# Reading the interface of a minibinder against a DUF7736 domain-containing protein

The starting design is an 81-residue helical minibinder that rests mainly on its first and fourth helices. Its target is a DUF7736 domain-containing protein, possibly just one domain of it. All structures and changes in binding here come from computation, and no measurement has confirmed them.

Target: MNWKMTMEQLTQEQAIAFHDSGAWKQMGIRERAVFQMAQDRLCMPFSEFHKACEEVLGRPVYTHEFGMNRDGLQAELEGKAKAPTLEEILAMLPAEKTVVLMHNGE

Starting design: SAADLFFLQLVVLVLIELNPPKDIVLKQAENVGKNYGIDQSIVDEVKDLVRKYFEDGVSLDELKDKVFEQYYENYDKFKFN

Folding the sequences together gives this model.
């Protein structure tokens, strides 16, 4: 018996089956976030992963953070990093000034 | 490239999350594409994604799901390639 289960990578077939069967619904919110963050393959709808991360972190998580700062999100989820400020989050996108202005009118 | 597509998809998804008018999102997709030298075919593909949200009523969750399914399918390309 393994006291501490290491997170093993699901095969493509396993990830698809986990996703399609709804097995992820049996996981608590933190389990969903931690499990998917440690997987190379999508094992649940991304929108459910996103919601789980927001609930665990207690803050809005912008979609681009998952693509632009995945390692930072993982560290934050694991309690190893502080939440970034909104300015830091928006700066992850090398986007037009209009994106920043639209967000808060600032 | 696949990286260019994903980047521009993230830009428009962030814009949509900020709830601007459709024309603003489409204009910004063109502007960002031009500024970063992204191929017009990719820009056009991303503009079609924007139209699916605004015109066809495809939910934001569904769009995010599709974008990230594509991202995860190409994960090794984005990690250390």
């Amino acid at each position: 018996m393994n006291w501490k289960m290491t997170m093993e990578q699901l095969t493509q077939e396993q990830a698809i089956a986990f996703h399609d069967s709804g097995a992820w619904k049996q996981m608590g919110i933190r389990e969903r976030a931690v499990f998917q963050m440690a997987q190379d393959r999508l094992c649940m709808p991304f929108s459910e992963f996103h919601k789980a991360c927001e609930e665990v972190l207690g803050r809005p998580v912008y979609t681009h953070e998952f693509g632009m700062n995945r390692d930072g999100l993982q560290a934050e989820l694991e309690g190893k990093a502080k939440a970034p400020t909104l300015e830091e989050i928006l700066a992850m996108l090398p986007a037009e000034k209009t994106v920043v202005l639209m967000h808060n009118g600032e | 490239s696949a990286a260019d597509l994903f980047f521009l998809q993230l830009v428009v998804l962030v814009l949509i999350e900020l709830n601007p008018p459709k024309d603003i999102v489409l204009k910004q997709a063109e502007n960002v594409g031009k500024n970063y030298g992204i191929d017009q075919s990719i820009v056009d593909e991303v503009k079609d994604l924007v139209r699916k949200y605004f015109e066809d009523g495809v939910s934001l969750d569904e769009l995010k799901d599709k974008v990230f399914e594509q991202y995860y399918e190409n994960y090794d390309k984005f990690k250390f390639n």

On the binder's first helix, L10 lies against target T63, H64 and M68, V14 meets target H64 and L93, and E17 hydrogen-bonds to target T63. On the fourth, K64 and F68 cover target F46 and T63, D65 hydrogen-bonds to target F46 and S47, and Y72 reaches target D40, R41, L42 and R70. The second helix touches target P94 and E96.

Every change is to the binder, and each variant is compared with its parent sequence, the best design up to that point.

## 1. P20A

The predicted consequence of P20A is much stronger binding. This loop proline has no steady target contact, and alanine only grazes target M102. Nearby, however, V14, L15 and E17 gain contacts with target V99, M102 and Y62, respectively, so removing the rigid proline may let the first helix settle better. P20A is carried forward.

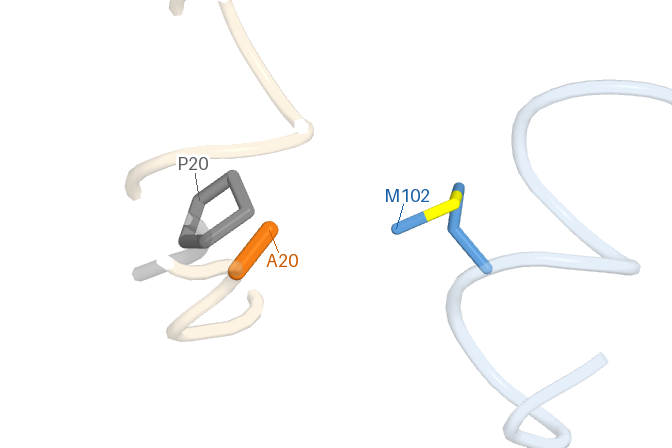
P20A beside target M102, with the old side chain gray, the new one orange and target residues blue. Here and below, any dashes link polar atoms that lie close in one sampled model; the text counts only contacts that most of the models share.

## 2. V14Y/V32I/F68W

The V14Y/V32I/F68W combination is predicted to hurt binding badly. In the parent, V14 fits among target Y62, H64, L93 and V99, V32 touches target A95, and F68 covers target F46, T63 and F66. All the replacements are larger, so crowding is plausible, but the variant has no reliable pose to inspect.

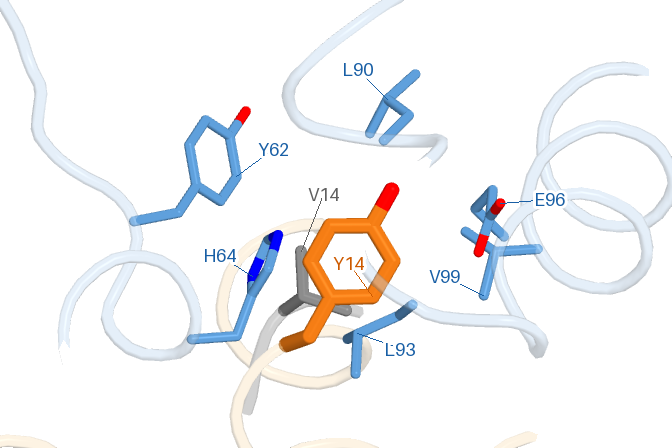
V14Y with target Y62, H64, L93 and V99.

## 3. V11I/V14G/N35K

With V11I/V14G/N35K, computed affinity improves on the parent sequence. Where valine only brushed target L93, I11 packs against target M68, L93 and P94. G14 gives up nearly all of valine's contacts, and position 35 stays unengaged. Better filling of the hydrophobic patch by I11 may be responsible, though no change is tested alone. All three are kept.

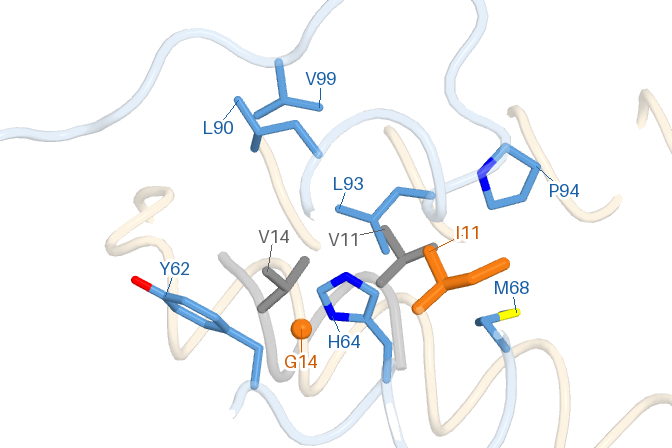
V11I and V14G with target H64, M68, L93 and P94.

## 4. F68H

Predicted binding deteriorates sharply after F68H. Histidine leaves target F46, T63 and F66 for H19, L42 and M44. The binder shifts, and L10 loses target H64, G67 and M68. A smaller, more polar ring seems unable to hold this aromatic patch, with effects that reach the first helix.

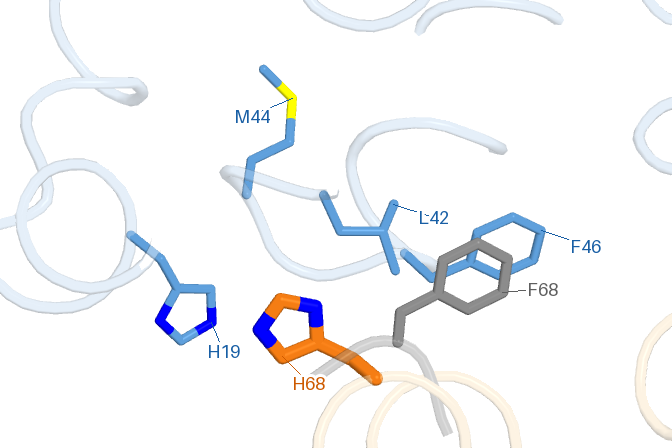
F68H, with the old binder laid onto the new pose, near target H19, L42, M44 and F46.

## 5. E17D/L18F/F68S

The modelled result of E17D/L18F/F68S is much weaker binding. D17 keeps the hydrogen bonds to target T63, and F18 touches more of the surface around target Y62 and L90 than leucine did. S68 trades aromatic packing for a hydrogen bond to the target F46 backbone, and the pose moves. Given F68H, losing that ring is a likely contributor.

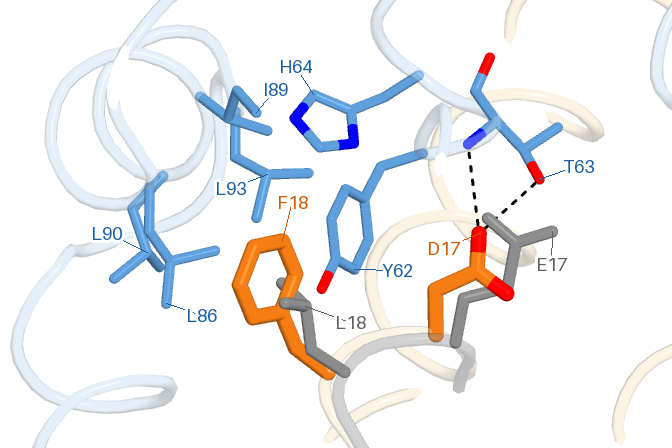
E17D and L18F with target Y62, T63, L86, L90 and L93.

## 6. L18I/D65M/D76A

Together, L18I/D65M/D76A is expected to hurt binding severely. I18 retains target L90 and L101 but loses Y62, while A76, in the tail after the fourth helix, newly touches target D40. M65 cannot make aspartate's hydrogen bonds to target F46 and S47 and finds no steady partner. The binder shifts, perhaps for want of that polar anchor.

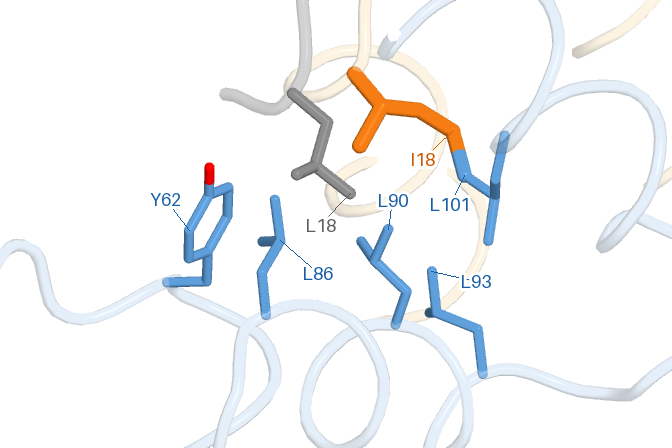
L18I with target Y62, L90 and L101.

## 7. L10N/K64G/D76N

Computed affinity for L10N/K64G/D76N falls far below the parent's. N10 only skims target T63, H64, G67 and M68, where leucine packed. G64 loses lysine's packing around target F46 and T63 and its hydrogen bond to target H50. N76 reaches target Q12, apparently little compensation for stripping both main helices.

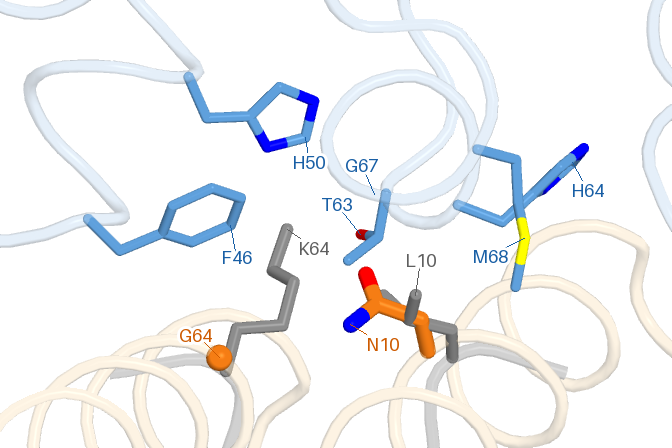
L10N and K64G with target F46, H50, T63, H64, G67 and M68.

## 8. N31R

Binding after N31R is predicted to remain comparable. Asparagine on the second helix has no steady partner, whereas arginine forms a salt bridge with target E96. A charge pair at the rim may gain little over contact with water. The parent sequence stays.

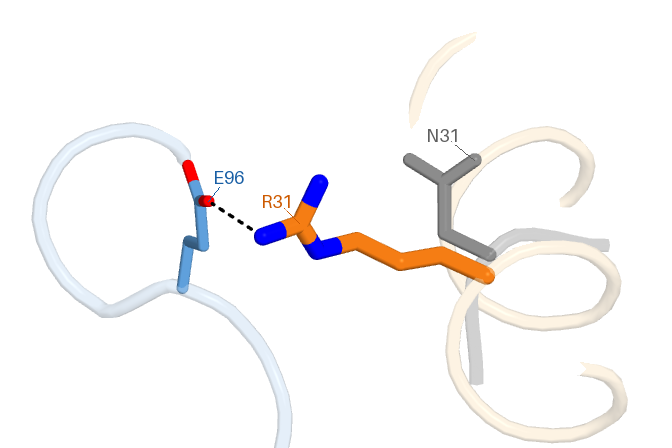
N31R with target E96.

## 9. L15F/D65H/Y75P

The expected effect of L15F/D65H/Y75P is greatly weakened binding. F15 moves from target L93 and V99 to A95. H65 packs against target L42 and P45 and still bonds to the F46 backbone, but no longer to S47. P75 loses tyrosine's hydrogen bond and packing with target D40. Any of these losses could matter.

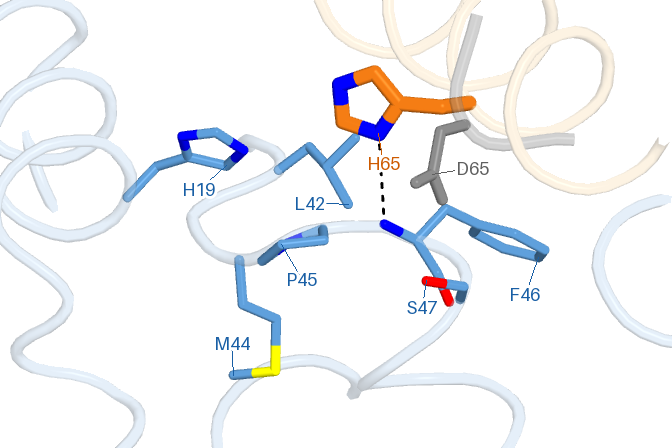
D65H with target L42, P45, F46 and S47.

## 10. L15W/D65N/D76E

The L15W/D65N/D76E combination is predicted to be neutral for binding. W15 keeps target L93 but loses V99, and E76 gains a salt bridge with target R41. N65 reproduces aspartate's hydrogen bonds to target F46 and S47, suggesting that shape and polarity matter more here than charge. None of the changes is kept.

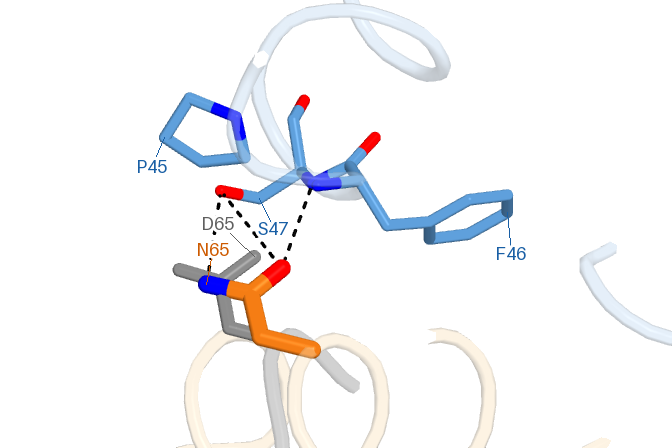
D65N with target P45, F46 and S47.

## 11. E17I/Y72I/K79Y

For E17I/Y72I/K79Y, predicted affinity declines steeply. Isoleucine can supply neither E17's hydrogen bonds to target T63 nor Y72's to target R70, while K79 had no steady contact to lose. The missing polar groups are reasonable suspects, but the model cannot place this variant with confidence.

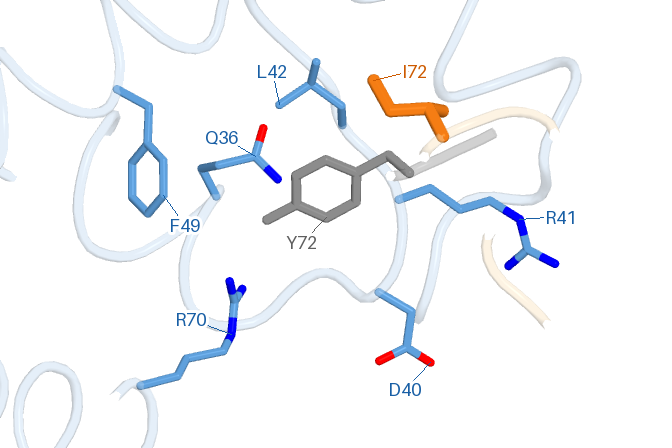
Y72I, with the variant laid onto the earlier design's pose, near target D40, R41, L42 and R70.

## 12. E17W

Modelled binding is far poorer after E17W. Glutamate hydrogen-bonds to both the backbone and side chain of target T63. Tryptophan lies against target H50 and Y62 without those bonds, and L10 also loses target T63. Added hydrophobic surface appears to be no substitute for a well-placed acceptor.

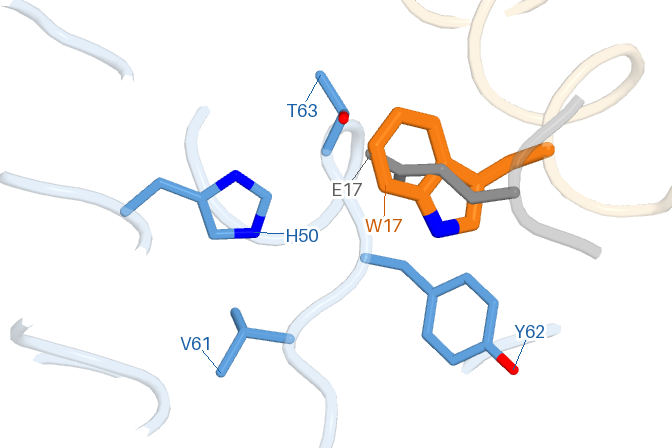
E17W with target H50, Y62 and T63.

## 13. L10I/D61L/F68M

The computed consequence of L10I/D61L/F68M is a large loss of binding. Of leucine's target partners, I10 keeps only H64. L61 touches target S47 as aspartate did, while M68 holds target F46 and T63 but loses F66. Binder K64 also comes away from target F46 and T63. Hydrophobicity without the matching shape seems insufficient here.

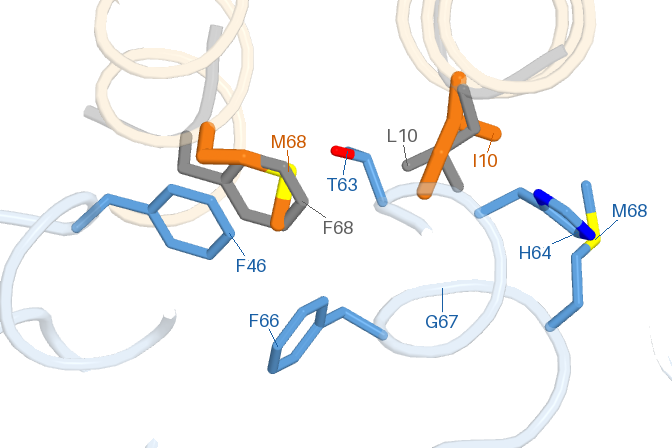
L10I and F68M with target F46, T63, H64, F66, G67 and M68.

## 14. F7Y/I24E/K79R

The F7Y/I24E/K79R combination is predicted to help binding. Y7 keeps target M68 but loses P94, and the previously unengaged positions 24 and 79 now pack against target M102 and R70, respectively. R79 brings like charges together, but D76 gains a salt bridge with the same R70, and F80 makes a backbone hydrogen bond with target G67. A better-seated tail may explain the gain, though no single change can be credited. This becomes the parent sequence.

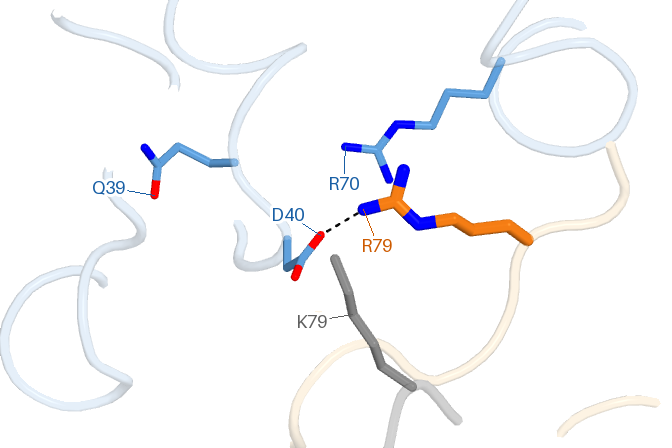
K79R, with the old binder laid onto the new pose, near target Q39, D40 and R70.

## 15. L10W/L13H/Y72K

Expected affinity with L10W/L13H/Y72K is far below that of the parent. W10 gains target F46 and F66 at the expense of H64 and M68, while H13 touches target T63 as leucine did. K72 leaves target L42 for I16 and a salt bridge with target D20. The tail's bonds to target R70 and G67 disappear, so the new contacts may be displacing more useful ones.

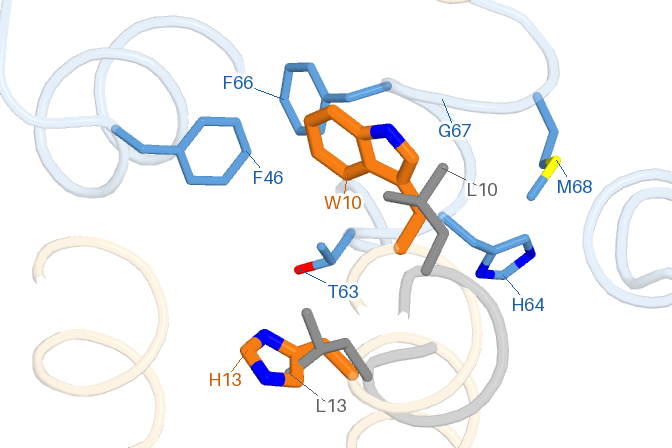
L10W and L13H with target F46, T63, H64, F66 and M68.

## 16. D65E

Predicted binding worsens greatly after D65E. Glutamate still hydrogen-bonds to the backbone of target F46 and S47 and adds packing on target P45 and F46, but it loses the bond to the S47 side chain. D61 leaves target S47, and the tail's bonds to target R70 and G67 go too. With the charge unchanged, the extra methylene probably spoils the spacing.

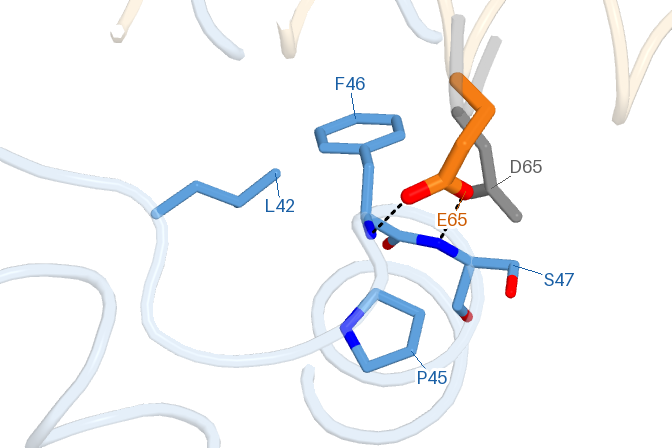
D65E with target P45, F46 and S47.

## 17. L18K/E24Q/N81Y

The modelled outcome of L18K/E24Q/N81Y is much weaker binding. K18 keeps target L90 but loses Y62, Q24 leaves target M102 and just grazes T98, and Y81 loses asparagine's faint contacts around target R70. The pose shifts. Placing a charge against a hydrophobic patch at position 18 is a plausible cause, though it is not isolated.

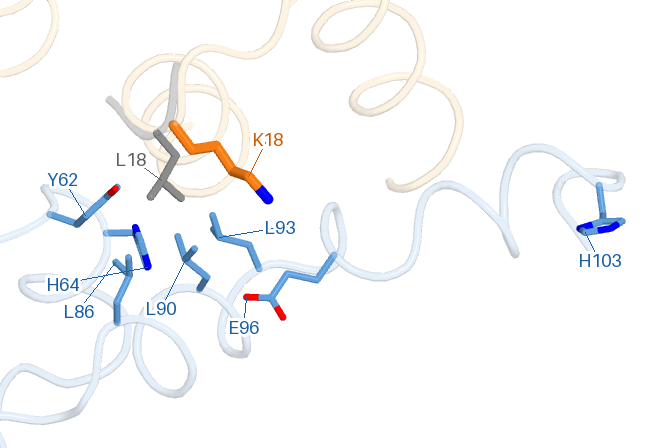
L18K with target Y62, L86, L90 and L93.

## 18. Y7F/I11E/G14F

The Y7F/I11E/G14F combination is computed to hurt binding. F7 trades target M68 for P94, and E11 retains only target L93 from isoleucine's patch. F14 packs against target Y62, H64, L90 and L93, where glycine hardly touched, but the binder moves. The charge at 11, the bulk at 14, or both may be unwelcome.

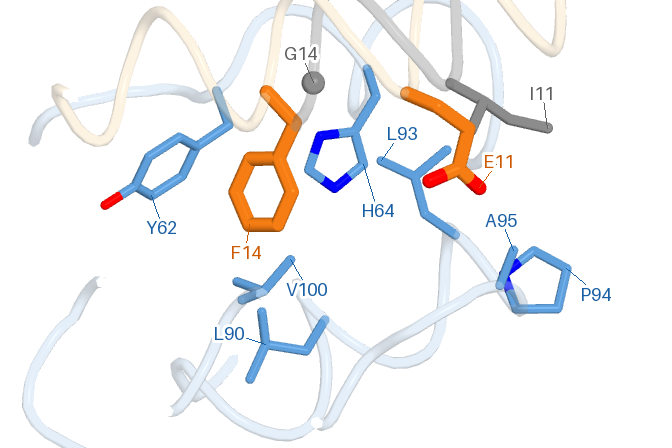
I11E and G14F with target Y62, H64, L90, L93 and P94.

## 19. L10S

With L10S, predicted affinity declines from the parent sequence. Serine still touches target T63, and its backbone hydrogen-bonds to that of target H64, but leucine's packing on target H64, G67 and M68 is gone. The tail also loses its bonds to target R70 and G67. Serine seems too small to fill this site.

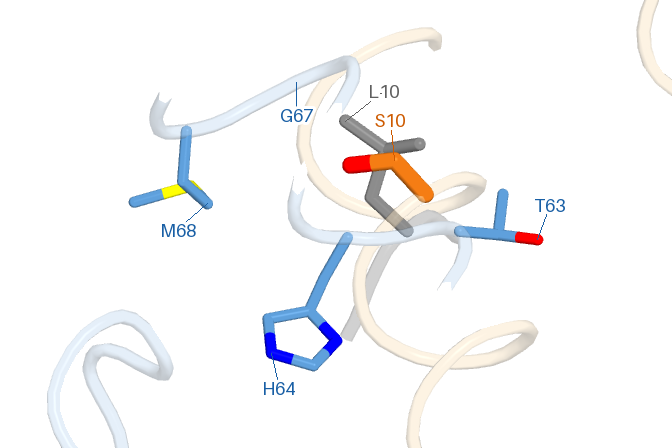
L10S with target T63, H64, G67 and M68.

## The resulting design

The best design overall is variant 14, which carries F7Y/V11I/V14G/P20A/I24E/N35K/K79R. It is predicted to bind far better than the starting design, with a confidently modelled interface.

Final design: SAADLFYLQLIVLGLIELNAPKDEVLKQAENVGKKYGIDQSIVDEVKDLVRKYFEDGVSLDELKDKVFEQYYENYDKFRFN

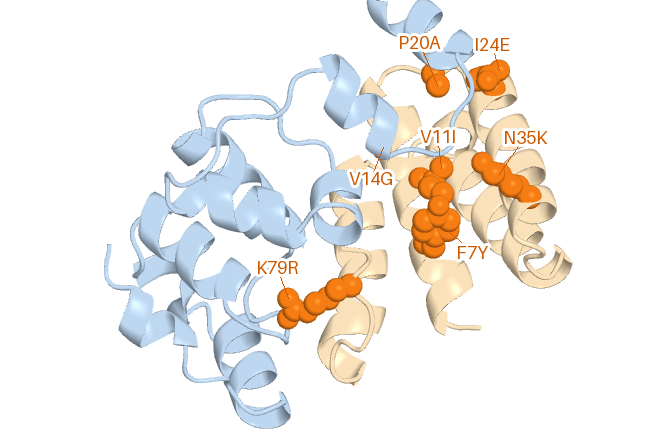
The final complex, with the target pale blue, the binder pale orange and side chains that differ from the start as orange spheres.

## What this target wants

The predictions favor a binder that grips the region around target T63 with its first and fourth helices. Single changes give the clearest evidence. They support leucine at binder position 10, over target T63, H64, G67 and M68; glutamate at 17, bonded to target T63; and phenylalanine at 68, against target F46. Position 65 needs a short polar side chain for target F46 and S47, with aspartate favored and asparagine apparently tolerated. Alanine is much preferred to proline at 20.

More tentatively, the combined changes favor isoleucine at 11 and leucine at 18 for the target's hydrophobic surface, a small residue at 14, lysine at 64, tyrosine at 72, and a tail resting against target G67 and R70.

The predictions argue against shrinking or reshaping the side chains at 10 and 68, trading the hydrogen bonds at 17 for bulk, lengthening 65 and, less certainly, putting charge at 11 or 18. An extra salt bridge at the rim offers little on its own, and added contacts are a poor bargain when they unseat the central ones.